The target is the antitoxin SocA-like Panacea domain-containing protein from Lactobacillaceae.

Target sequence: MKVKRLVNWLRVQSEAQMGMYGAEELTQWKTMALLYYVQGTYLAMYGVPAFEDEIVIEKNGPVIAAVRHKYGERIRIVGKIGKKAWADDANIEDQHPQMLDVLHAVWLAYGDMSTIELRQQMLQEKPCQETQVGQTIDLDRLTAYFQTDIVSFPTEIPQDPAVDAVHQATH

Starting minibinder sequence: FKPLIIEPDMTMREVMDLAARLFEEAKAELARNIPSPEERKRIEKEILADFDEKIKASPPYQRHRGVLA

The predicted pose of the binder on its target:
């Protein structure tokens, strides 16, 4: 999915929280942090990327070039929700149930965290620790980390094929 | 005020949209019936606290709560 569509879903979600609860407006930094969790969760659950854009680790956390390019120096990125943002939101809500589940799970887990709390948490996680500043997060490592440490699977979650093959061979 | 009733098959977006609509209706009724701005704000906080409690206990919310550690 285009990362801009996911950004627009997050902007609509933030706008709703601002209107009802007086929540803080979503920032560019927090948007990229939430997209890191969206990508890792989607990879862990479905085995393919949520979006094609690379996540680069910088001094202050994850950076996605398309997001940085669109918003530049803007800190708060919700603003006025236009026709395109509403259309992107509706597309996800109506056409992409797997992505919608990931977006809600990520928002519920991390959406209310402060910037300080979220940054501290991410800097302790293996993908951030194992990626040098200026380098792209490796998707296979991101997948493995989220499958092991972040995403909770039902008891019947399939193991990797190598584990299943071993079990079959011992009979 | 109309109670927030959350059906089990609602999405979280549907839940939040319903809650927002009911809260706007409640605010409009308070503006008509309660002259004190301070009293209106107090009642609004109570309504939001009730909505938050109901949302967090609801099946739509709980389906997503345990997904991420």
């Amino acid at each position: 999915m285009k990362v801009k569509r996911l950004v627009n879903w997050l902007r609509v979600q933030s706008e709703a929280q601002m209107g009802m609860y007086g929540a803080e407006e979503l920032t560019q930094w927090k948007t990229m942090a939430l997209l890191y969790y969206v990508q890792g969760t989607y990879l862990a659950m479905y085995g393919v990327p949520a979006f094609e854009d690379e996540i680069v680790i910088e001094k202050n956390g994850p950076v996605i070039a398309a997001v940085r390019h669109k918003y530049g120096e803007r800190i708060r990125i919700v603003g006025k929700i236009g026709k395109k943002a509403w259309a992107d939101d509706a597309n996800i809500e109506d056409q992409h149930p797997q992505m919608l589940d990931v977006l809600h799970a990520v928002w519920l887990a991390y959406g209310d965290m402060s910037t300080i709390e979220l940054r501290q948490q991410m800097l302790q996680e293996k993908p951030c620790q194992e990626t040098q500043v200026g380098q792209t997060i490796d998707l296979d490592r991101l997948t493995a980390y989220f499958q092991t440490d972040i995403v909770s699977f039902p008891t019947e979650i399939p193991q990797d094929p190598a584990v299943d093959a071993v079990h079959q061979a011992t009979h | 005020f109309k109670p927030l009733i959350i059906e089990p098959d609602m999405t979280m977006r549907e839940v939040m949209d319903l809650a927002a609509r009911l809260f706007e209706e409640a605010k409009a009724e308070l503006a008509r019936n309660i002259p004190s701005p301070e009293e209106r704000k107090r009642i609004e906080k109570e309504i939001l606290a009730d909505f938050d409690e109901k949302i967090k206990a609801s099946p739509p919310y709980q389906r997503h709560r345990g997904v991420l550690a």

Nothing here is measured in an assay; all structures and effects on binding are computed predictions.

The R65M variant is predicted to bind the target worse than the starting design. Binder Arg65, in helix 3, lies against target Leu108. Methionine keeps a long, flexible side chain but gives up the charge, and the variant cannot be placed reliably on the target, so the cause is unclear. The starting design remains the running best.

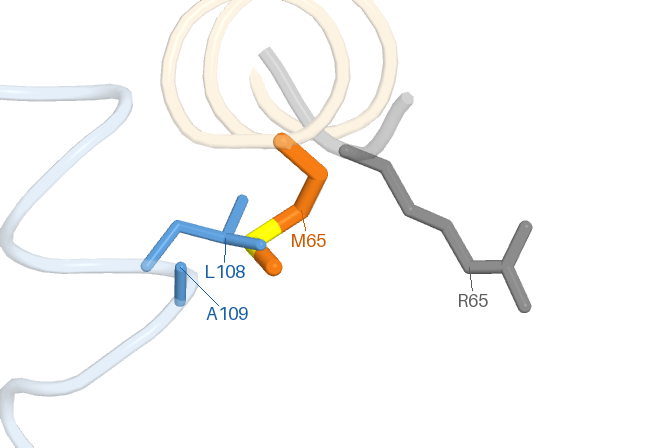
R65M is overlaid on the earlier pose, with the old side chain in gray, the new one in orange and target Leu108 and Ala109 in blue. In every panel, a dashed line is a polar contact in that particular model; the description keeps to bonds found in a majority of the models.

Consider I5R together with Y61F: the pair is predicted to hurt binding. Binder Ile5 sits in a loop without a persistent target contact, whereas Tyr61 in helix 3 rests on target Leu108. No dependable model of the complex emerges, and the added charge cannot be separated from the lost hydroxyl. Neither substitution is kept.

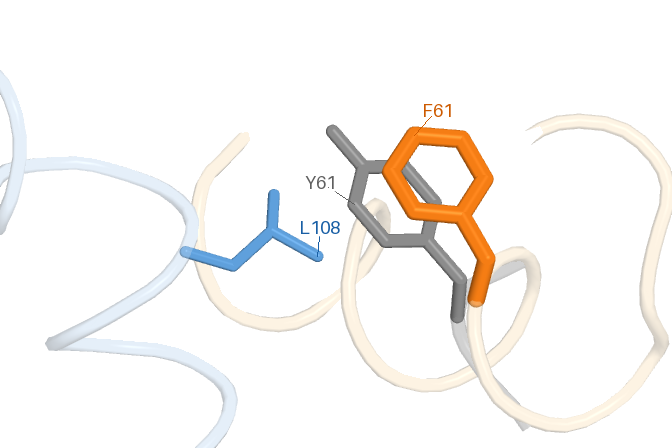
Y61F is superimposed on the earlier pose beside target Leu108.

With M16Q applied, binding is expected to be enhanced. In helix 1, binder Met16 packs against target Tyr21, while the glutamine replacing it only grazes target Gln13 and Gln17. An amide may suit these polar neighbours better, although such light contacts do not fully explain the gain. This variant becomes the running best.

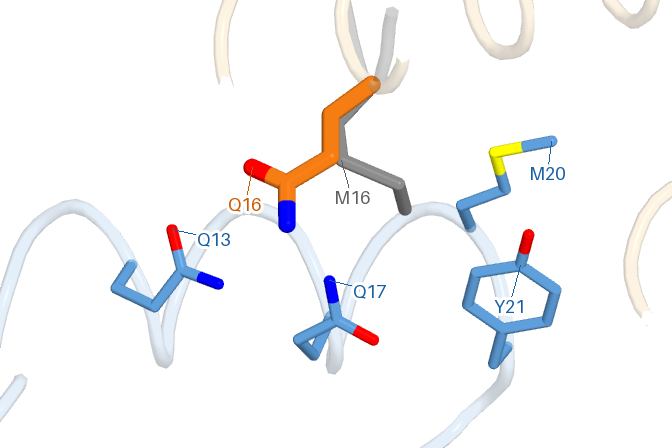
M16Q is shown with target Gln13, Gln17, Met20 and Tyr21.

Carrying F23A, the binder is impaired in predicted binding relative to the running best. The ring of binder Phe23, in helix 1, meets target Met20, a favorable pairing of aromatic and sulfur-containing side chains. Alanine is probably too short to replace it, though the variant's placement is uncertain. Phe23 is retained.

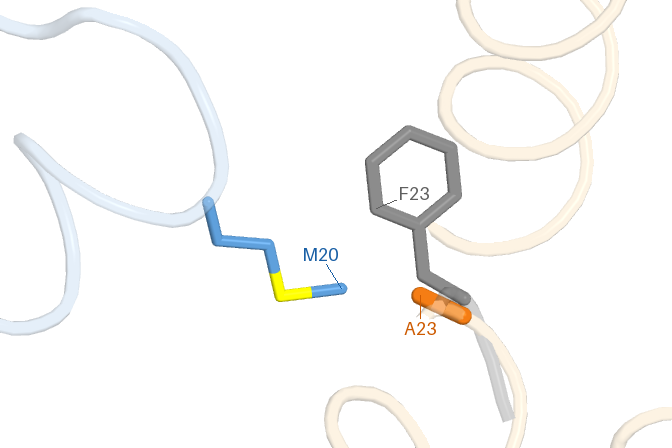
F23A is shown next to target Met20.

Together, R13P and A19I make the binder bind far worse in the model. In helix 1, binder Arg13 forms salt bridges with target Asp89 and Glu93 and a hydrogen bond to target Gln13, while binder Ala19 sits against target Met20. Proline removes the charge and may distort the helix, and isoleucine may crowd the methionine. Without a trustworthy structure or separate variants, neither can be singled out, and both are dropped.

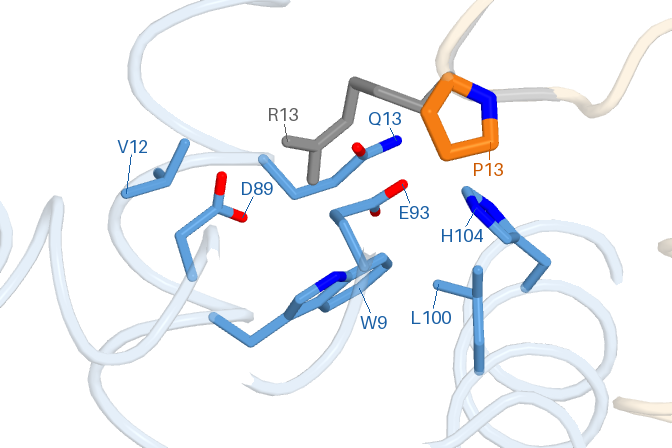
R13P is laid onto the earlier pose among target residues including Gln13, Asp89 and Glu93.

R13K greatly weakens predicted binding. Lysine preserves the positive charge of binder Arg13, but is shorter and lacks the branched guanidinium group that can serve several partners. In this background, engaging target Gln13, Asp89 and Glu93 at once may require arginine, though no reliable arrangement is obtained for lysine. The running best is unchanged.

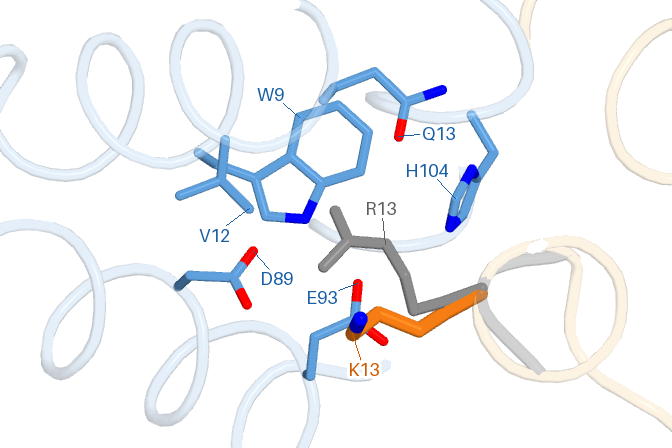
R13K is overlaid on the earlier pose near target Gln13, Asp89 and Glu93.

As for the Y61T variant, it is computed to bind the target far worse. Binder Tyr61 offers a broad ring to target Leu108, whereas threonine is small and, being branched at the β-carbon, less suited to a helix. Lost packing and a less stable helix 3 are both plausible, but the new complex is too uncertain to distinguish them. Tyrosine stays.

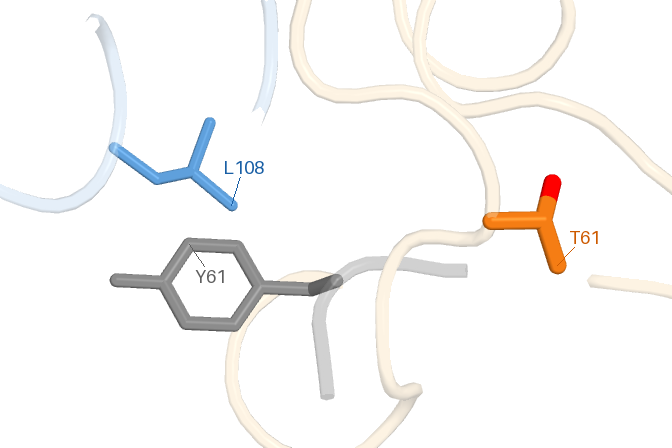
Y61T is placed on the earlier pose alongside target Leu108.

Turning to F51N with I55Y, the combination is predicted to hurt binding severely. Both positions lie in binder helix 2, where Phe51 contacts target Met20 and Ile55 brushes target Tyr21. Asparagine removes a hydrophobic ring and tyrosine adds bulk, so either could disturb this patch or the binder's own fold. The model finds no convincing binding mode, and the pair is discarded.

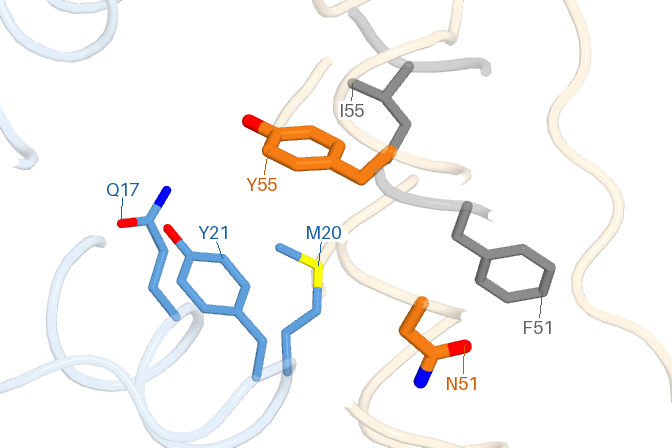
F51N and I55Y are shown with target Gln17, Met20 and Tyr21.

With H64I in place, binding is expected to be reduced. Binder His64, in helix 3, touches target Asp101, His104 and Ala105; isoleucine keeps these partners and adds target Leu108. Elsewhere, however, binder Phe51 loses its packing on target Met20, and binder Leu68 and Ala69 lose theirs on target Ile150. The local gain appears to cost the wider fit, and His64 is retained.

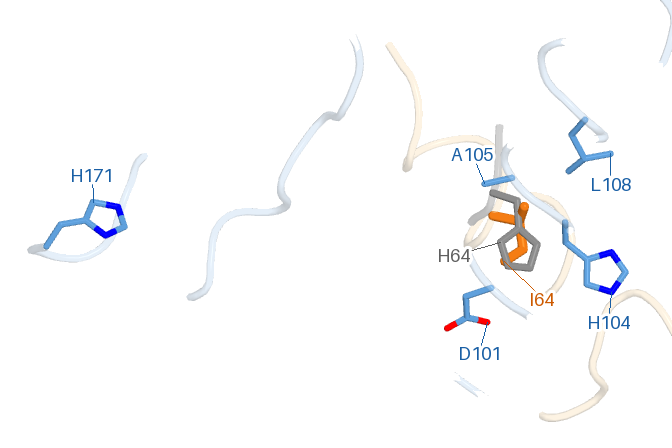
H64I is shown among target Asp101, His104, Ala105 and Leu108.

Carrying A69R, the binder improves on the running best in predicted binding. Its terminal residue, Ala69, packs against target Ile150 and shares a main-chain hydrogen bond with it. Arginine preserves both interactions and adds a hydrogen bond to target Ser152, suggesting that a long polar side chain can reach partners unavailable to a methyl group. The substitution is carried forward with M16Q.

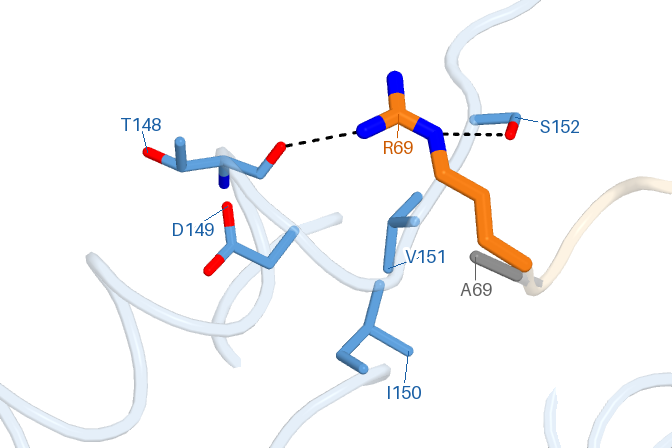
A69R is shown along target residues Thr148 to Ser152.

I55T makes the binder bind worse, according to the prediction. The light contact between binder Ile55 and target Tyr21 disappears, and threonine finds no consistent partner. Because that contact is marginal, the smaller, more polar side chain may also act by loosening the packing of helix 2 within the binder. Ile55 is kept.

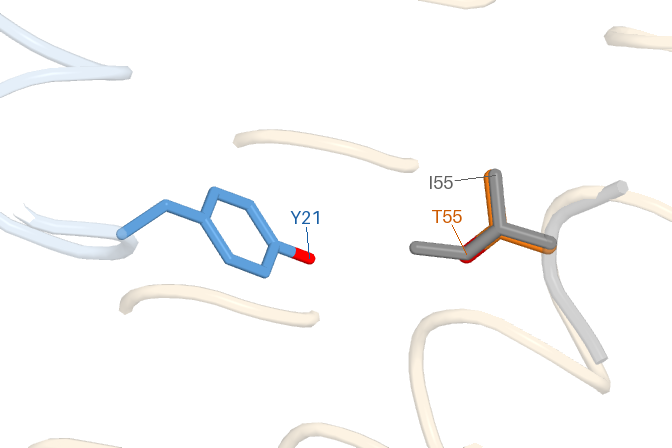
I55T is shown beside target Tyr21.

L48Y sharply weakens modelled binding. Binder Leu48, in helix 2, fits against both Met20 and Tyr21 of the target, but tyrosine retains only Met20. A new hydrogen bond from binder Gln16 to target Gln13 does not compensate. The larger, more rigid side chain probably fits this hydrophobic patch poorly, and it is not adopted.

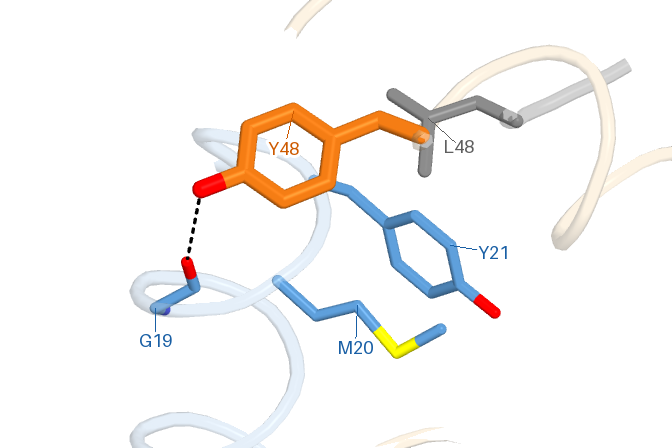
L48Y is shown with target Gly19, Met20 and Tyr21.

In the case of the L68S variant, predicted binding is far worse. Binder Leu68, in the terminal loop, occupies a largely hydrophobic pocket formed by target Thr41, Ala105, Val106, Ala109, Tyr110, Ile150 and Val151. A small, polar serine would presumably leave this space unfilled, although the variant has no well-defined position on the target. The running best stands.

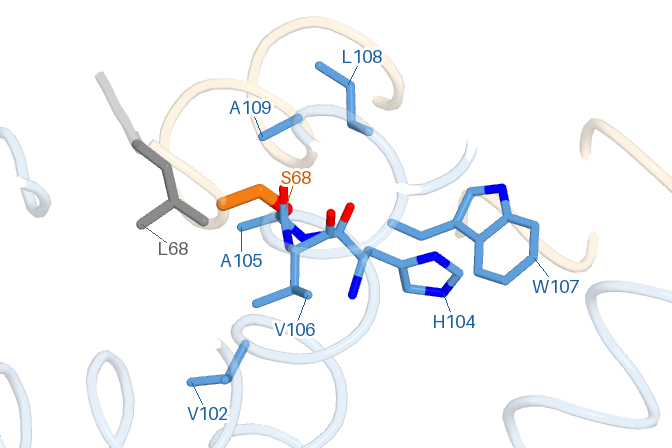
L68S is superimposed on the earlier pose near target Ala105, Val106 and Ala109.

Consider next R63Y with L68I, a pair predicted to help binding. In helix 3, binder Arg63 has no lasting target contact, while tyrosine just reaches target Asp101. Binder Ile68 stays in the hydrophobic pocket, keeping leucine's partners except target Val151. Elsewhere, binder Arg65 gains packing against target Leu108 and Ala109, binder Val67 meets target Met45, and binder Arg13 loses its hydrogen bond to target Gln13. The end of helix 3 may be seated better, but neither substitution can be credited alone. Both enter the running best.

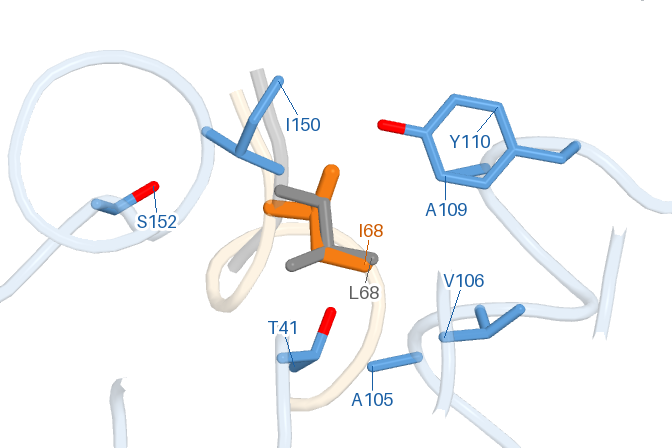
L68I is shown among target Thr41, Ala105, Val106, Ala109, Tyr110 and Ile150.

With V67L applied, the model indicates enhanced binding. At the end of helix 3, binder Leu67 keeps valine's contacts with target Met45 and Ala105 and its main-chain pairing with target Ser152, and also reaches target Asp101. That reach seems to outweigh the loss of a further hydrogen bond to Ser152, along with the packing of binder Ile68 on target Ile150 and of binder Arg69 on target Ser152. This variant becomes the running best.

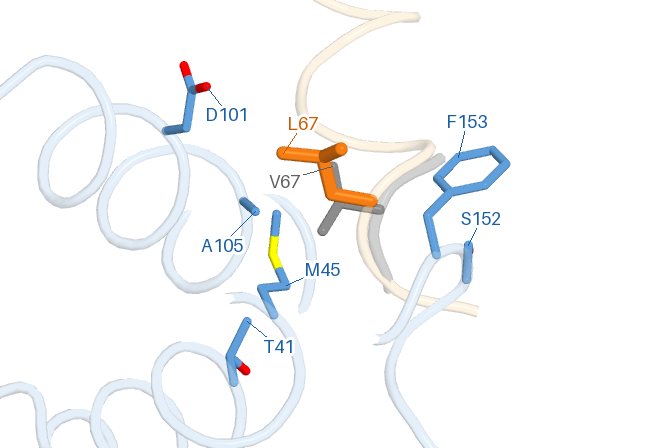
V67L is shown with target Met45, Asp101, Ala105 and Ser152.

Carrying R69P, the binder falls far below the running best in predicted binding. Binder Arg69 now hydrogen-bonds to the backbone of target Thr148, while still packing against target Ile150 and pairing with its main chain. Proline has no backbone amide hydrogen or polar side chain and restricts the chain's conformation, so it probably disrupts this arrangement. No reliable complex is available to confirm this, and arginine stays.

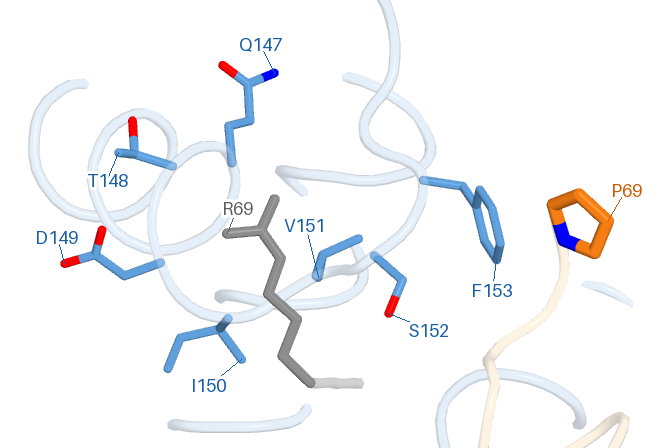
R69P is laid onto the earlier pose along target residues Gln147 to Phe153.

Introduced into the present running best, R13K leaves predicted binding about the same. Binder Lys13 keeps the salt bridge to target Asp89 and the packing against target Glu93, losing only the salt bridge to the latter. The contrast with the earlier large penalty may arise because arginine no longer bonds to target Gln13, or because the altered C-terminal region holds the binder more securely. Arg13 is retained.

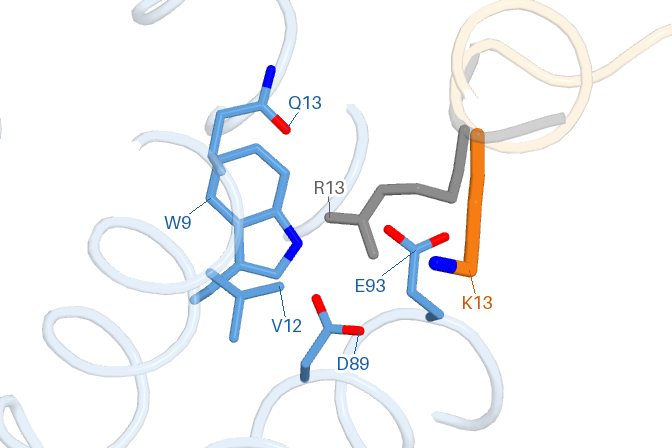
R13K is shown with target Trp9, Val12, Gln13, Asp89 and Glu93.

L67I has essentially no effect on computed binding. Either side chain at binder position 67 contacts target Met45, Asp101 and Ala105, and the main-chain hydrogen bond with target Ser152 persists. Taken with the poorer result for valine, this suggests that hydrophobic size matters more here than branching. Leucine remains.

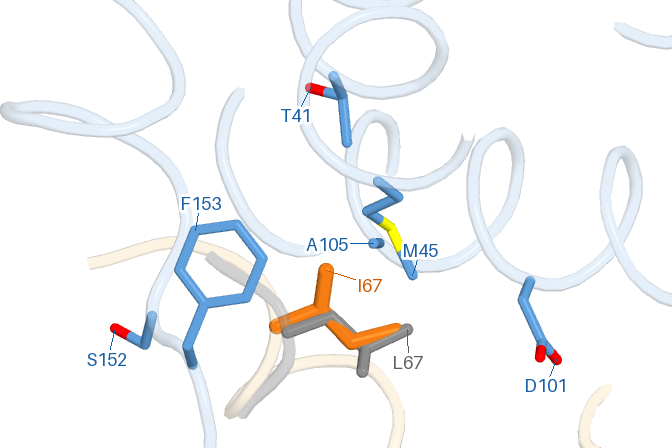
L67I is shown among target Met45, Asp101, Ala105 and Ser152.

As for the M12T variant, it is predicted to bind the target about as well as the running best. Binder Met12, in helix 1, leans on target His104, and threonine does likewise. This contact apparently does not require a long side chain. The substitution is not carried forward.

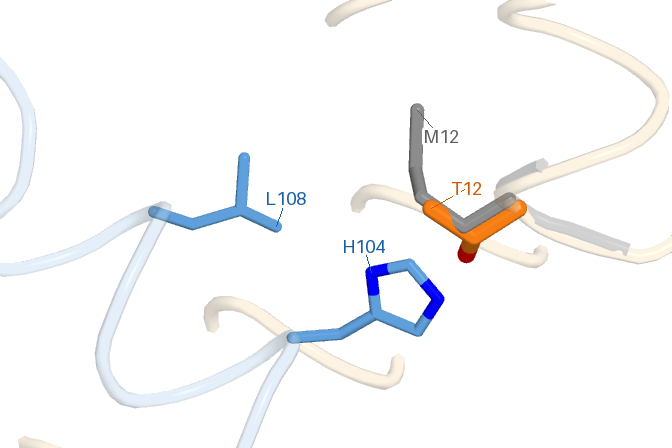
M12T is shown beside target His104 and Leu108.

The best design overall is the variant obtained with V67L, which also carries M16Q, R63Y, L68I and A69R. It is predicted to bind far better than the starting design, and its interface is modelled with confidence.

Final sequence: FKPLIIEPDMTMREVQDLAARLFEEAKAELARNIPSPEERKRIEKEILADFDEKIKASPPYQYHRGLIR

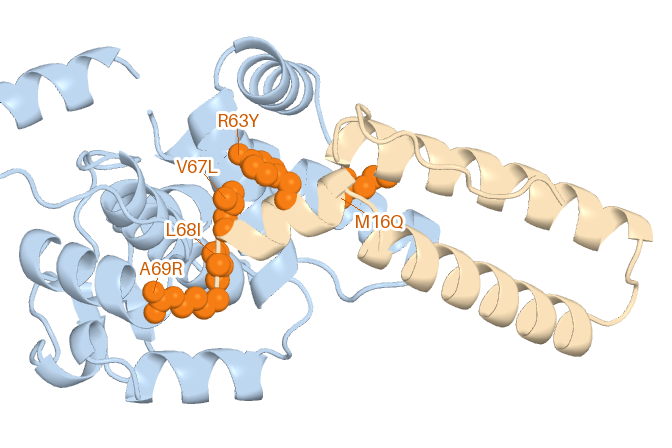
The whole final complex is shown with the target in pale blue, the binder in pale orange and the side chains that differ from the start as orange spheres.

Against this target, the predictions favor a binder whose C-terminal end combines hydrophobic packing with main-chain hydrogen bonds. Binder position 68 suits isoleucine or leucine in the pocket around target Val106 and Tyr110, and position 67 prefers either of these to valine. The backbone of binder Gly66, Leu67 and Arg69 bonds to the target loop carrying Ile150 and Ser152, with arginine favored over alanine at the terminus. In binder helix 3, the preferred residues are Tyr61 and Arg65 against target Leu108, and His64 against target Asp101 and His104. Binder Tyr63 hydrogen-bonds to target Asp101 in the final model, although its separate contribution is untested.

On the other helices, the predictions favor hydrophobic cover for target Met20 and Tyr21, supplied by binder Ala19, Phe23, Leu48 and Phe51, with Ile55 nearby. Glutamine is preferred to methionine at binder position 16, and position 12 accepts methionine or threonine. Position 13 suits a positive charge facing target Asp89 and Glu93, with arginine the safer choice because tolerance of lysine depends on the background. The predictions argue against small side chains at binder positions 23, 55, 61 and 68, tyrosine at 48 and proline at 69, and against gaining a local contact at the expense of packing elsewhere.